Biochemist: The target is a helix-turn-helix transcriptional regulator from Nostocales.

Target sequence: MANHQQILIDAVNKAIEGGMTAKQIAAAAGIDNSVLSRFVNGKQDIKAGDYFSILNVLPDDCRVAALTRLGVGEISVTQLVQSASPKEKAEILQAMAAWVLQPGAIPVGNTDTASMQVAV

Starting minibinder: SMIDVQIRFFKGLRDGVAKADARRPDESNTAFVGHLDGQIRFLEEIRRSGDPAERERLKYEMVREAERILNQ

Predicted complex (target, then binder):
């Protein structure tokens, strides 16, 4: 039951050890600082949407480590997702799809013309 | 590989939700399984493609499809 929760807690702690702050993670994921703090300390569960929002904003190495662990054996995170609202399920799908773009993705706000060149 | 990790996770989640849906049918879970199947096909095609430009096009198509689903 708590396996998926601890997997994400470990990934968040890894991101913090790598230089992010809990405040940065919460802001990027669109969740309250106190919600993230209680979750990381094992005091509170989080919603399916918040779970995947946090996962989406972590550095690639932290997210891949979490996904590798989630994919082994029976996946307790399934219980979280299957009970999510239809809107939350769609948001989760979008977050998961976006993972394919993060490594090496070109910044979205900068792309415009046919004359674009590869830089740096 | 990162794409293999993603495919494994998508399939595991899809199978788990499908199993729950078989036991207790739910329209949103039925739809979610169908949408995951489509996303998995994108990932598998990306993995098979030897052309970097085609891989990038497929990645953007995968994301666009997820956005269409969200905006329905």
């Amino acid at each position: 039951m708590a396996n998926h929760q601890q997997i994400l807690i470990d990934a968040v702690n890894k991101a913090i050890e790598g230089g992010m702050t809990a405040k940065q993670i919460a802001a990027a994921a669109g969740i309250d600082n106190s919600v993230l703090s209680r979750f990381v300390n094992g005091k509170q569960d989080i919603k399916a949407g918040d779970y995947f929002s946090i996962l989406n904003v972590l550095p690639d190495d932290c997210r891949v480590a979490a996904l590798t662990r989630l994919g082994v054996g029976e996946i307790s995170v399934t219980q979280l997702v299957q009970s999510a609202s239809p809107k939350e399920k769609a948001e989760i799908l979008q977050a998961m799809a976006a993972w394919v773009l993060q490594p090496g993705a070109i910044p979205v706000g900068n792309t415009d013309t046919a004359s674009m060149q590869v830089a740096v | 590989s990162m794409i293999d990790v993603q495919i494994r996770f998508f399939k595991g989640l899809r199978d788990g939700v499908a199993k729950a849906d078989a036991r207790r049918p739910d329209e949103s879970n039925t739809a979610f399984v169908g949408h995951l199947d489509g996303q998995i096909r994108f990932l598998e095609e990306i993995r098979r493609s030897g052309d970097p430009a085609e891989r990038e096009r497929l990645k953007y198509e995968m994301v666009r499809e997820a956005e269409r689903i969200l905006n329905q």

Structural biologist: All the structures and binding effects here come from computation, not measurement.

Biochemist: What does N29→Q do in the binder's second helix?

Structural biologist: It scores below the starting design. Asparagine hydrogen-bonds to target K89 and the backbone of Q82, while glutamine, one methylene longer, only grazes them. Binder S28 also loses its bond to K89.

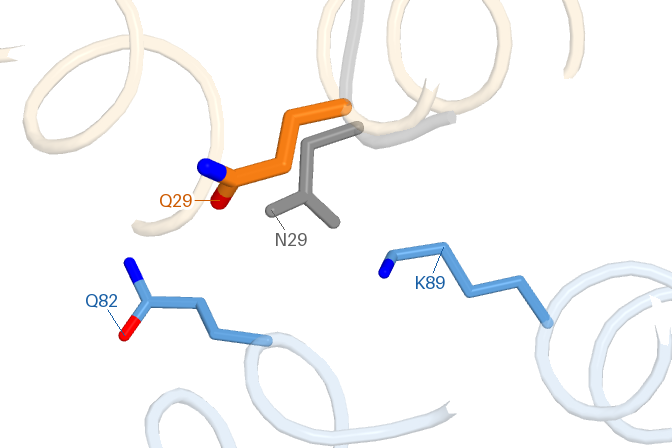
N29→Q, with the old side chain gray, the new one orange, and target Q82 and K89 blue. Here and below, any dashes link polar atoms that lie close in one sampled model; the text follows the consensus of the predictions, so the two can differ.

Biochemist: What about F9→A/S28→Y, in the first and second helices?

Structural biologist: The modelled interface deteriorates. F9 nestles among target F52, L67, L70, M96 and W99, of which alanine reaches only L67. Y28 still meets target P86 but lacks serine's hydrogen bond to K89. Either loss could matter.

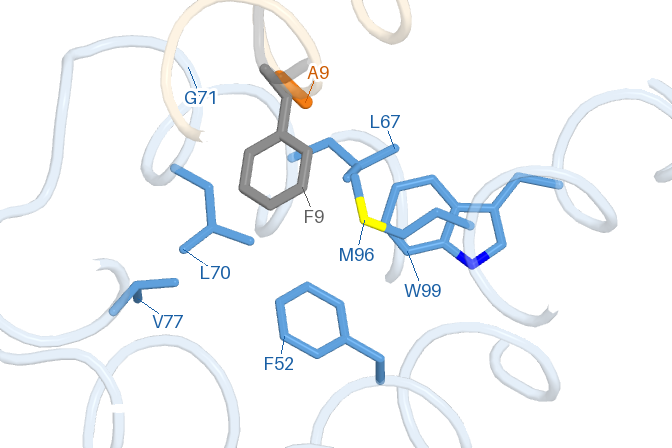
F9→A amid target F52, L67, L70, M96 and W99.

Biochemist: And V5→Q/V17→F, both in the first helix?

Structural biologist: That design comes out far behind in the prediction. Glutamine gives up valine's hydrophobic contact with target V64 and L67. F17 spreads across target T78, V81, Q82 and K89, perhaps crowding binder N29, which loses hold of Q82.

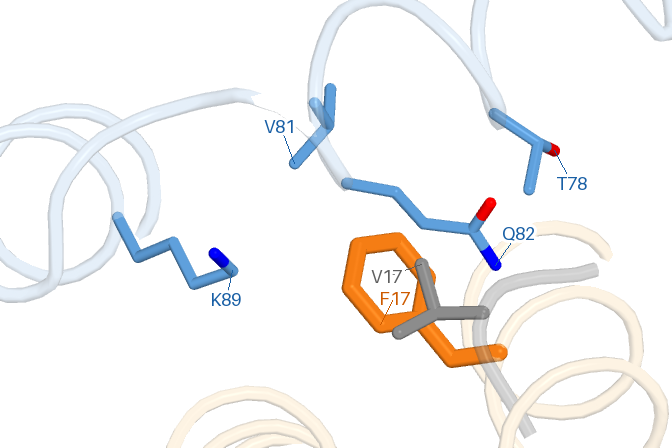
V17→F beside target T78, V81, Q82 and K89.

Biochemist: How does V5→S/K59→I fare?

Structural biologist: It is predicted to be damaging. Small, polar serine loses the packing against target V64 and L67. In the third helix, I59 keeps target V100 and adds I106, but binder L36 and V63 each lose contact along the target's L93 and A97 surface.

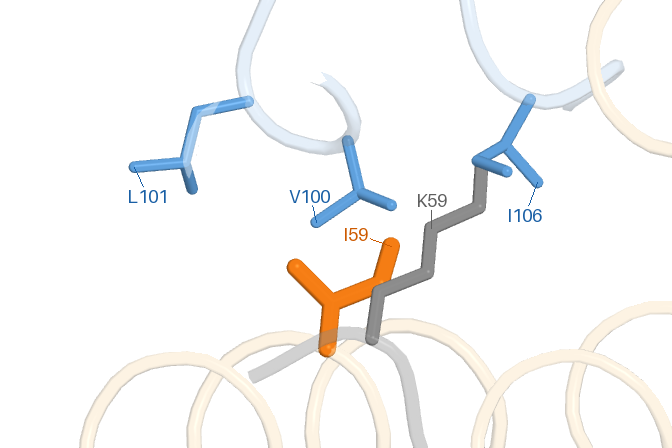
K59→I near target V100, L101 and I106.

Biochemist: What happens with V17→T/F32→P?

Structural biologist: It scores far below the start, and the binder cannot be placed reliably. F32 normally lies against target V81, K89 and L93. Proline removes that aromatic ring and probably disrupts the second helix, though threonine's share is unknown.

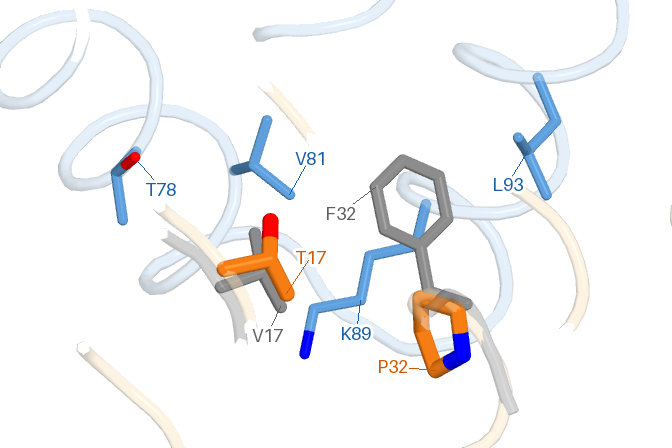
V17→T/F32→P with target T78, V81, K89 and L93.

Biochemist: And E67→D, in the third helix?

Structural biologist: It is predicted to be tolerated. The shorter acid exchanges packing against target Q94 for a hydrogen bond to it, apparently an even trade. The starting design remains the current lead.

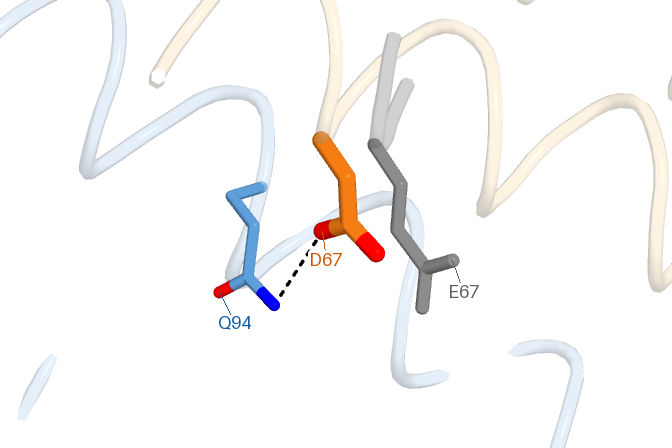
E67→D next to target Q94.

Biochemist: What does V17→K do?

Structural biologist: The modelled interface deteriorates sharply. Valine only brushes target T78. Lysine reaches target V81, but binder L13 shifts from T78 and V81 to V77. A long, charged side chain may disturb this hydrophobic packing.

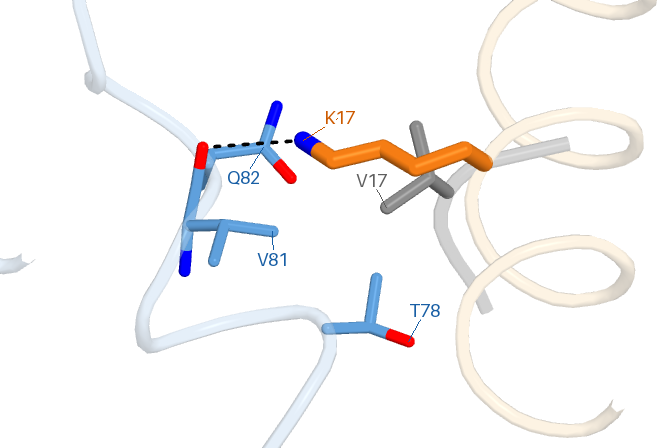
V17→K facing target T78, V81 and Q82.

Biochemist: How about R8→L/Y60→H, in the first and third helices?

Structural biologist: It scores about level with the current lead, which stays. Leucine sits more snugly against target G71 than arginine does, and histidine keeps tyrosine's contact with target L101. Binder L13 loses target T78.

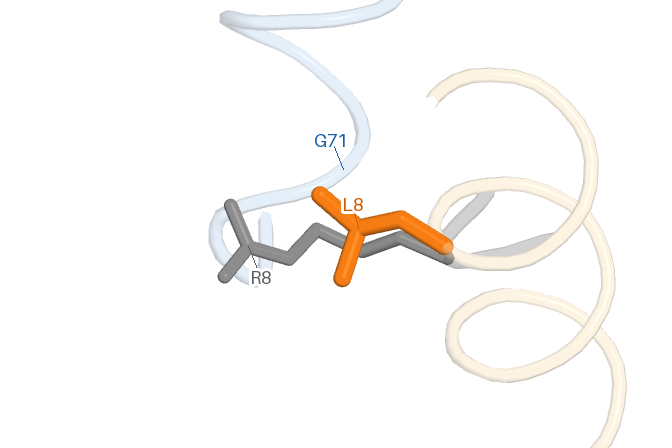
R8→L beside target G71.

Biochemist: And L13→Q/L70→M, in those same helices?

Structural biologist: The pair is predicted to be very damaging. Glutamine keeps target M96 but loses T78 and V81, plausibly because an amide suits that patch poorly. Binder M70 retains target A90 and Q94 while losing E91.

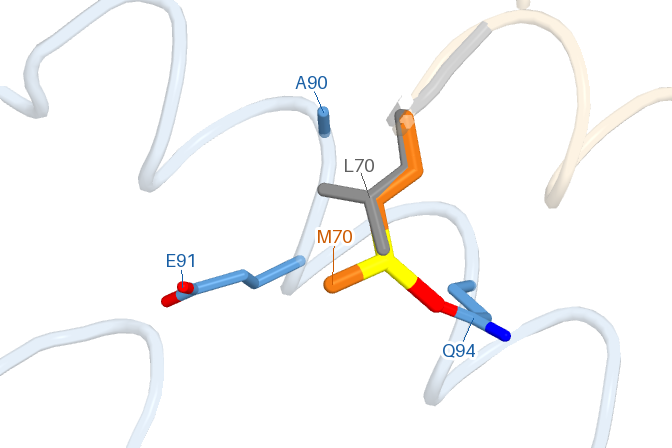
L70→M near target A90, E91 and Q94, with the old binder overlaid on the new pose.

Biochemist: What comes of F10→Y/Y60→F?

Structural biologist: This design comes out ahead in the prediction and becomes the current lead. In the first helix, F10 contacts target M96 and W99. Tyrosine stays against M96 and hydrogen-bonds to the backbone of M96 and A97, while binder Q6 picks up W99. F60 keeps target L101. Neither substitution can be credited alone.

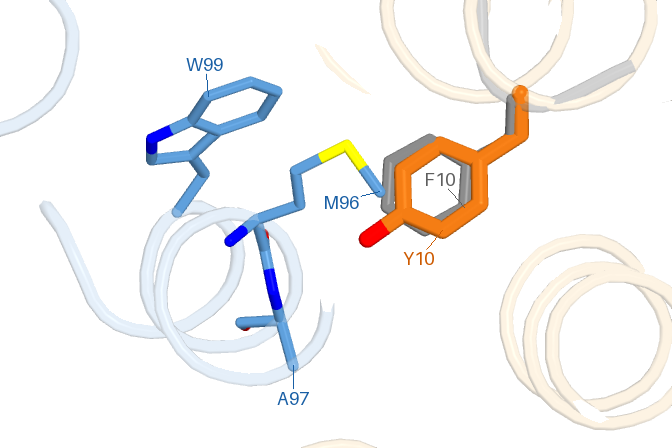
F10→Y with target M96, A97 and W99.

Biochemist: On that background, what about N29→L/L36→E in the second helix?

Structural biologist: It scores far below the current lead. Leucine still touches target Q82, but its side chain cannot hydrogen-bond to Q82 or K89. E36 largely loses target L93 and puts a charge near hydrophobic residues. Each site seems to receive unsuitable chemistry.

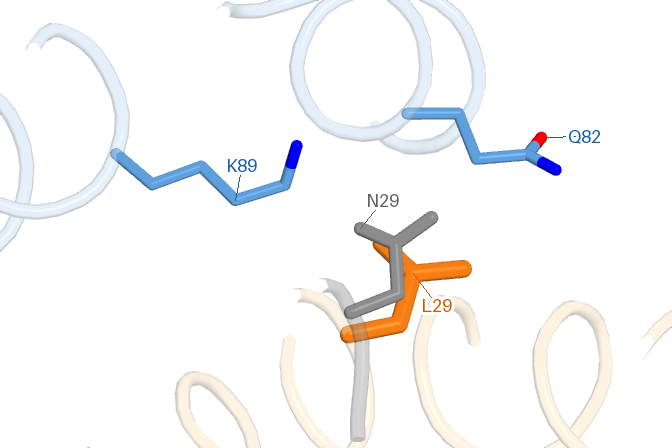
N29→L beside target Q82 and K89.

Biochemist: And F9→V/S28→Y?

Structural biologist: It comes out behind in the prediction. Valine holds target L67, L70 and W99 but misses F52 and M96, suggesting an underfilled pocket. Y28 again lacks the bond to target K89, and because it accompanies both substitutions of F9, their costs cannot be separated.

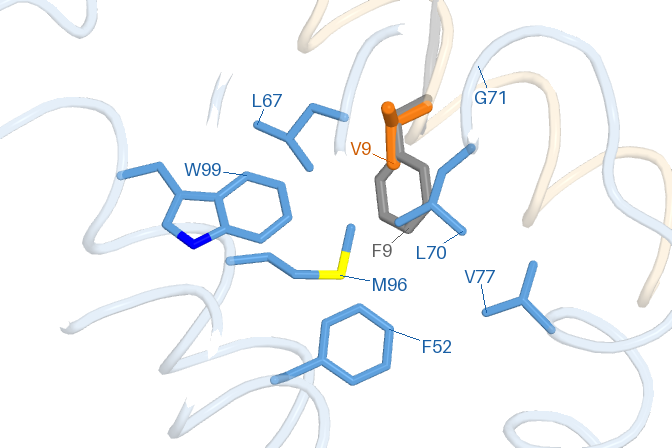
F9→V among target F52, L67, L70, M96 and W99.

Biochemist: What does G16→F do in the first helix?

Structural biologist: It is predicted to be severely damaging. Glycine lies at the fringe of target T78 and Q82. The ring gains contact with T78 and Q79, but binder L13 loses target M96 and binder E67 loses target Q94. The bulk may lever the binder out of position.

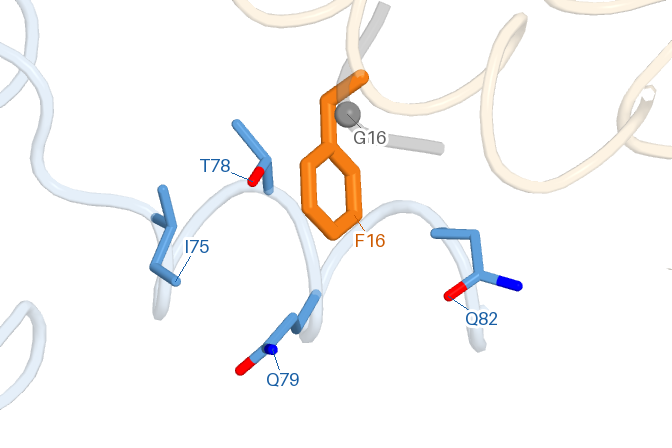
G16→F near target I75, T78, Q79 and Q82.

Biochemist: How does V5→F/A66→M turn out?

Structural biologist: The modelled interface deteriorates greatly. F5 keeps target L67 but trades V64 for T68. In the third helix, M66 presses against target L93 and A97, which alanine only skims. Binder Y10 loses its bond to A97 and binder I69 loses L93, so larger side chains may displace existing contacts.

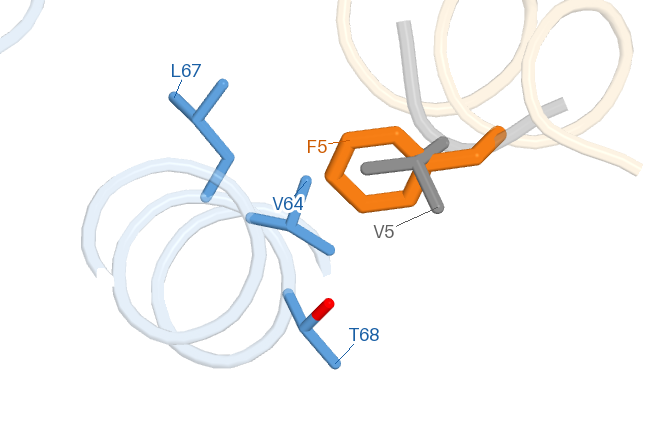
V5→F with target V64, L67 and T68.

Biochemist: And Q6→Y/F42→W?

Structural biologist: It scores above the current lead, and both substitutions carry forward. In the first helix, Y6 bridges target L67 and W99, where glutamine meets only W99, and binder M2 gains target D60 and A105. Position 42, in the second helix, makes no consistent target contact with either ring. Aromatic packing by Y6 is a plausible explanation, but W42 could contribute indirectly.

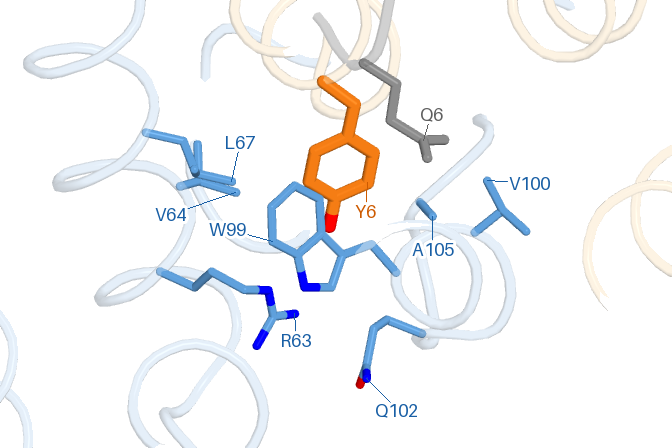
Q6→Y among target residues including V64, L67 and W99.

Biochemist: What about V17→I?

Structural biologist: The modelled interface improves, making this the current lead. Valine only grazes target T78 and Q82, while isoleucine settles against V81. Binder A66 and I69 gain target L93 as binder L36 loses it. Lysine also reaches V81, so the benefit probably depends on a modest, uncharged extension.

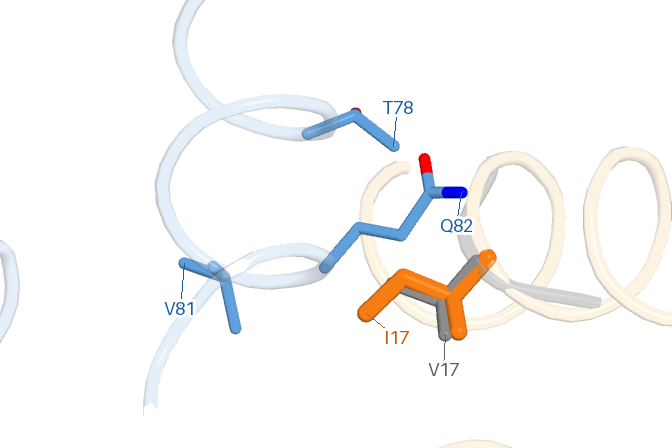
V17→I facing target T78, V81 and Q82.

Biochemist: What does the binder's L70→M do alone?

Structural biologist: It comes out about even in the prediction and is not kept. Methionine preserves leucine's contacts with target A90 and E91 and adds Q94. That points to L13→Q as the trouble in the earlier pair, although the background differs.

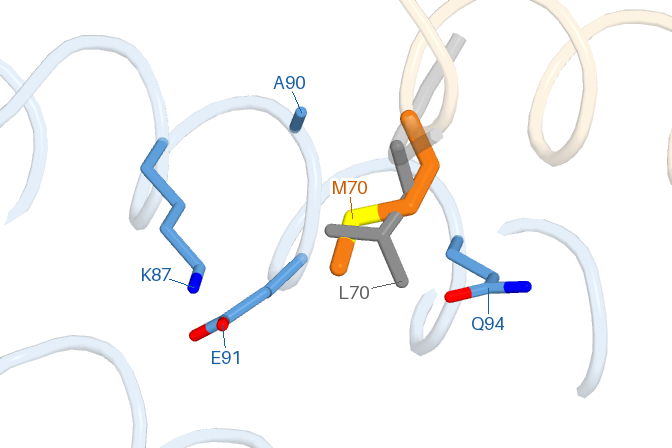
L70→M beside target K87, A90, E91 and Q94.

Biochemist: And Y10→F?

Structural biologist: The reversal is predicted to be tolerated, with little change, so the current lead keeps tyrosine. Phenylalanine still rests against target M96 and W99, without the backbone hydrogen bonds. Those bonds seem dispensable here, which cautions against crediting them for the earlier gain.

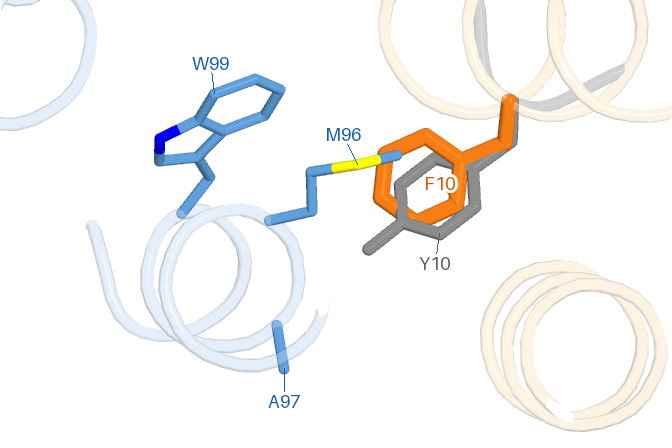
Y10→F with target M96, A97 and W99.

Biochemist: Which design is best overall?

Structural biologist: The one carrying Q6→Y/F10→Y/V17→I/F42→W/Y60→F. It scores far above the start, and its interface is predicted with confidence.

Final sequence: SMIDVYIRFYKGLRDGIAKADARRPDESNTAFVGHLDGQIRWLEEIRRSGDPAERERLKFEMVREAERILNQ

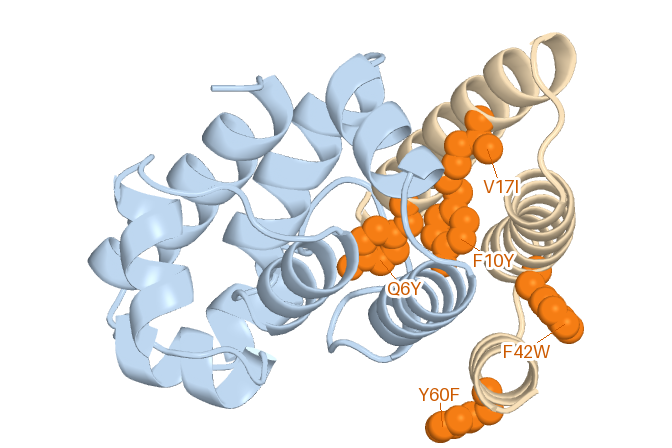
The final complex, with the target pale blue, the binder pale orange and the side chains that differ from the start as orange spheres.

Biochemist: So what does this target want from a binder?

Structural biologist: The predictions favor a hydrophobic face on the binder's first helix. Aromatics at 6, 9 and 10 cover the target patch around L67, M96 and W99, with either tyrosine or phenylalanine at 10. Compact V5 meets target V64 and L67, while binder L13 and I17 cover target V81.

On the second helix, they favor short hydrogen-bonding side chains, S28 and N29, at target K89 and Q82, with binder F32 against target V81 and L93. The third helix lays largely hydrophobic residues along the target from A90 to L101, and allows some variation at binder positions 60, 67 and 70.

Single substitutions argue against bulk at binder position 16, lysine at 17 and a longer amide at 29. Paired ones suggest, less certainly, avoiding polar residues at 5, 13 and 36, extra bulk at 5, 17, 28 and 66, a smaller residue at 9, and proline at 32. Added contact tends to be favored only when it leaves most of the surrounding fit intact.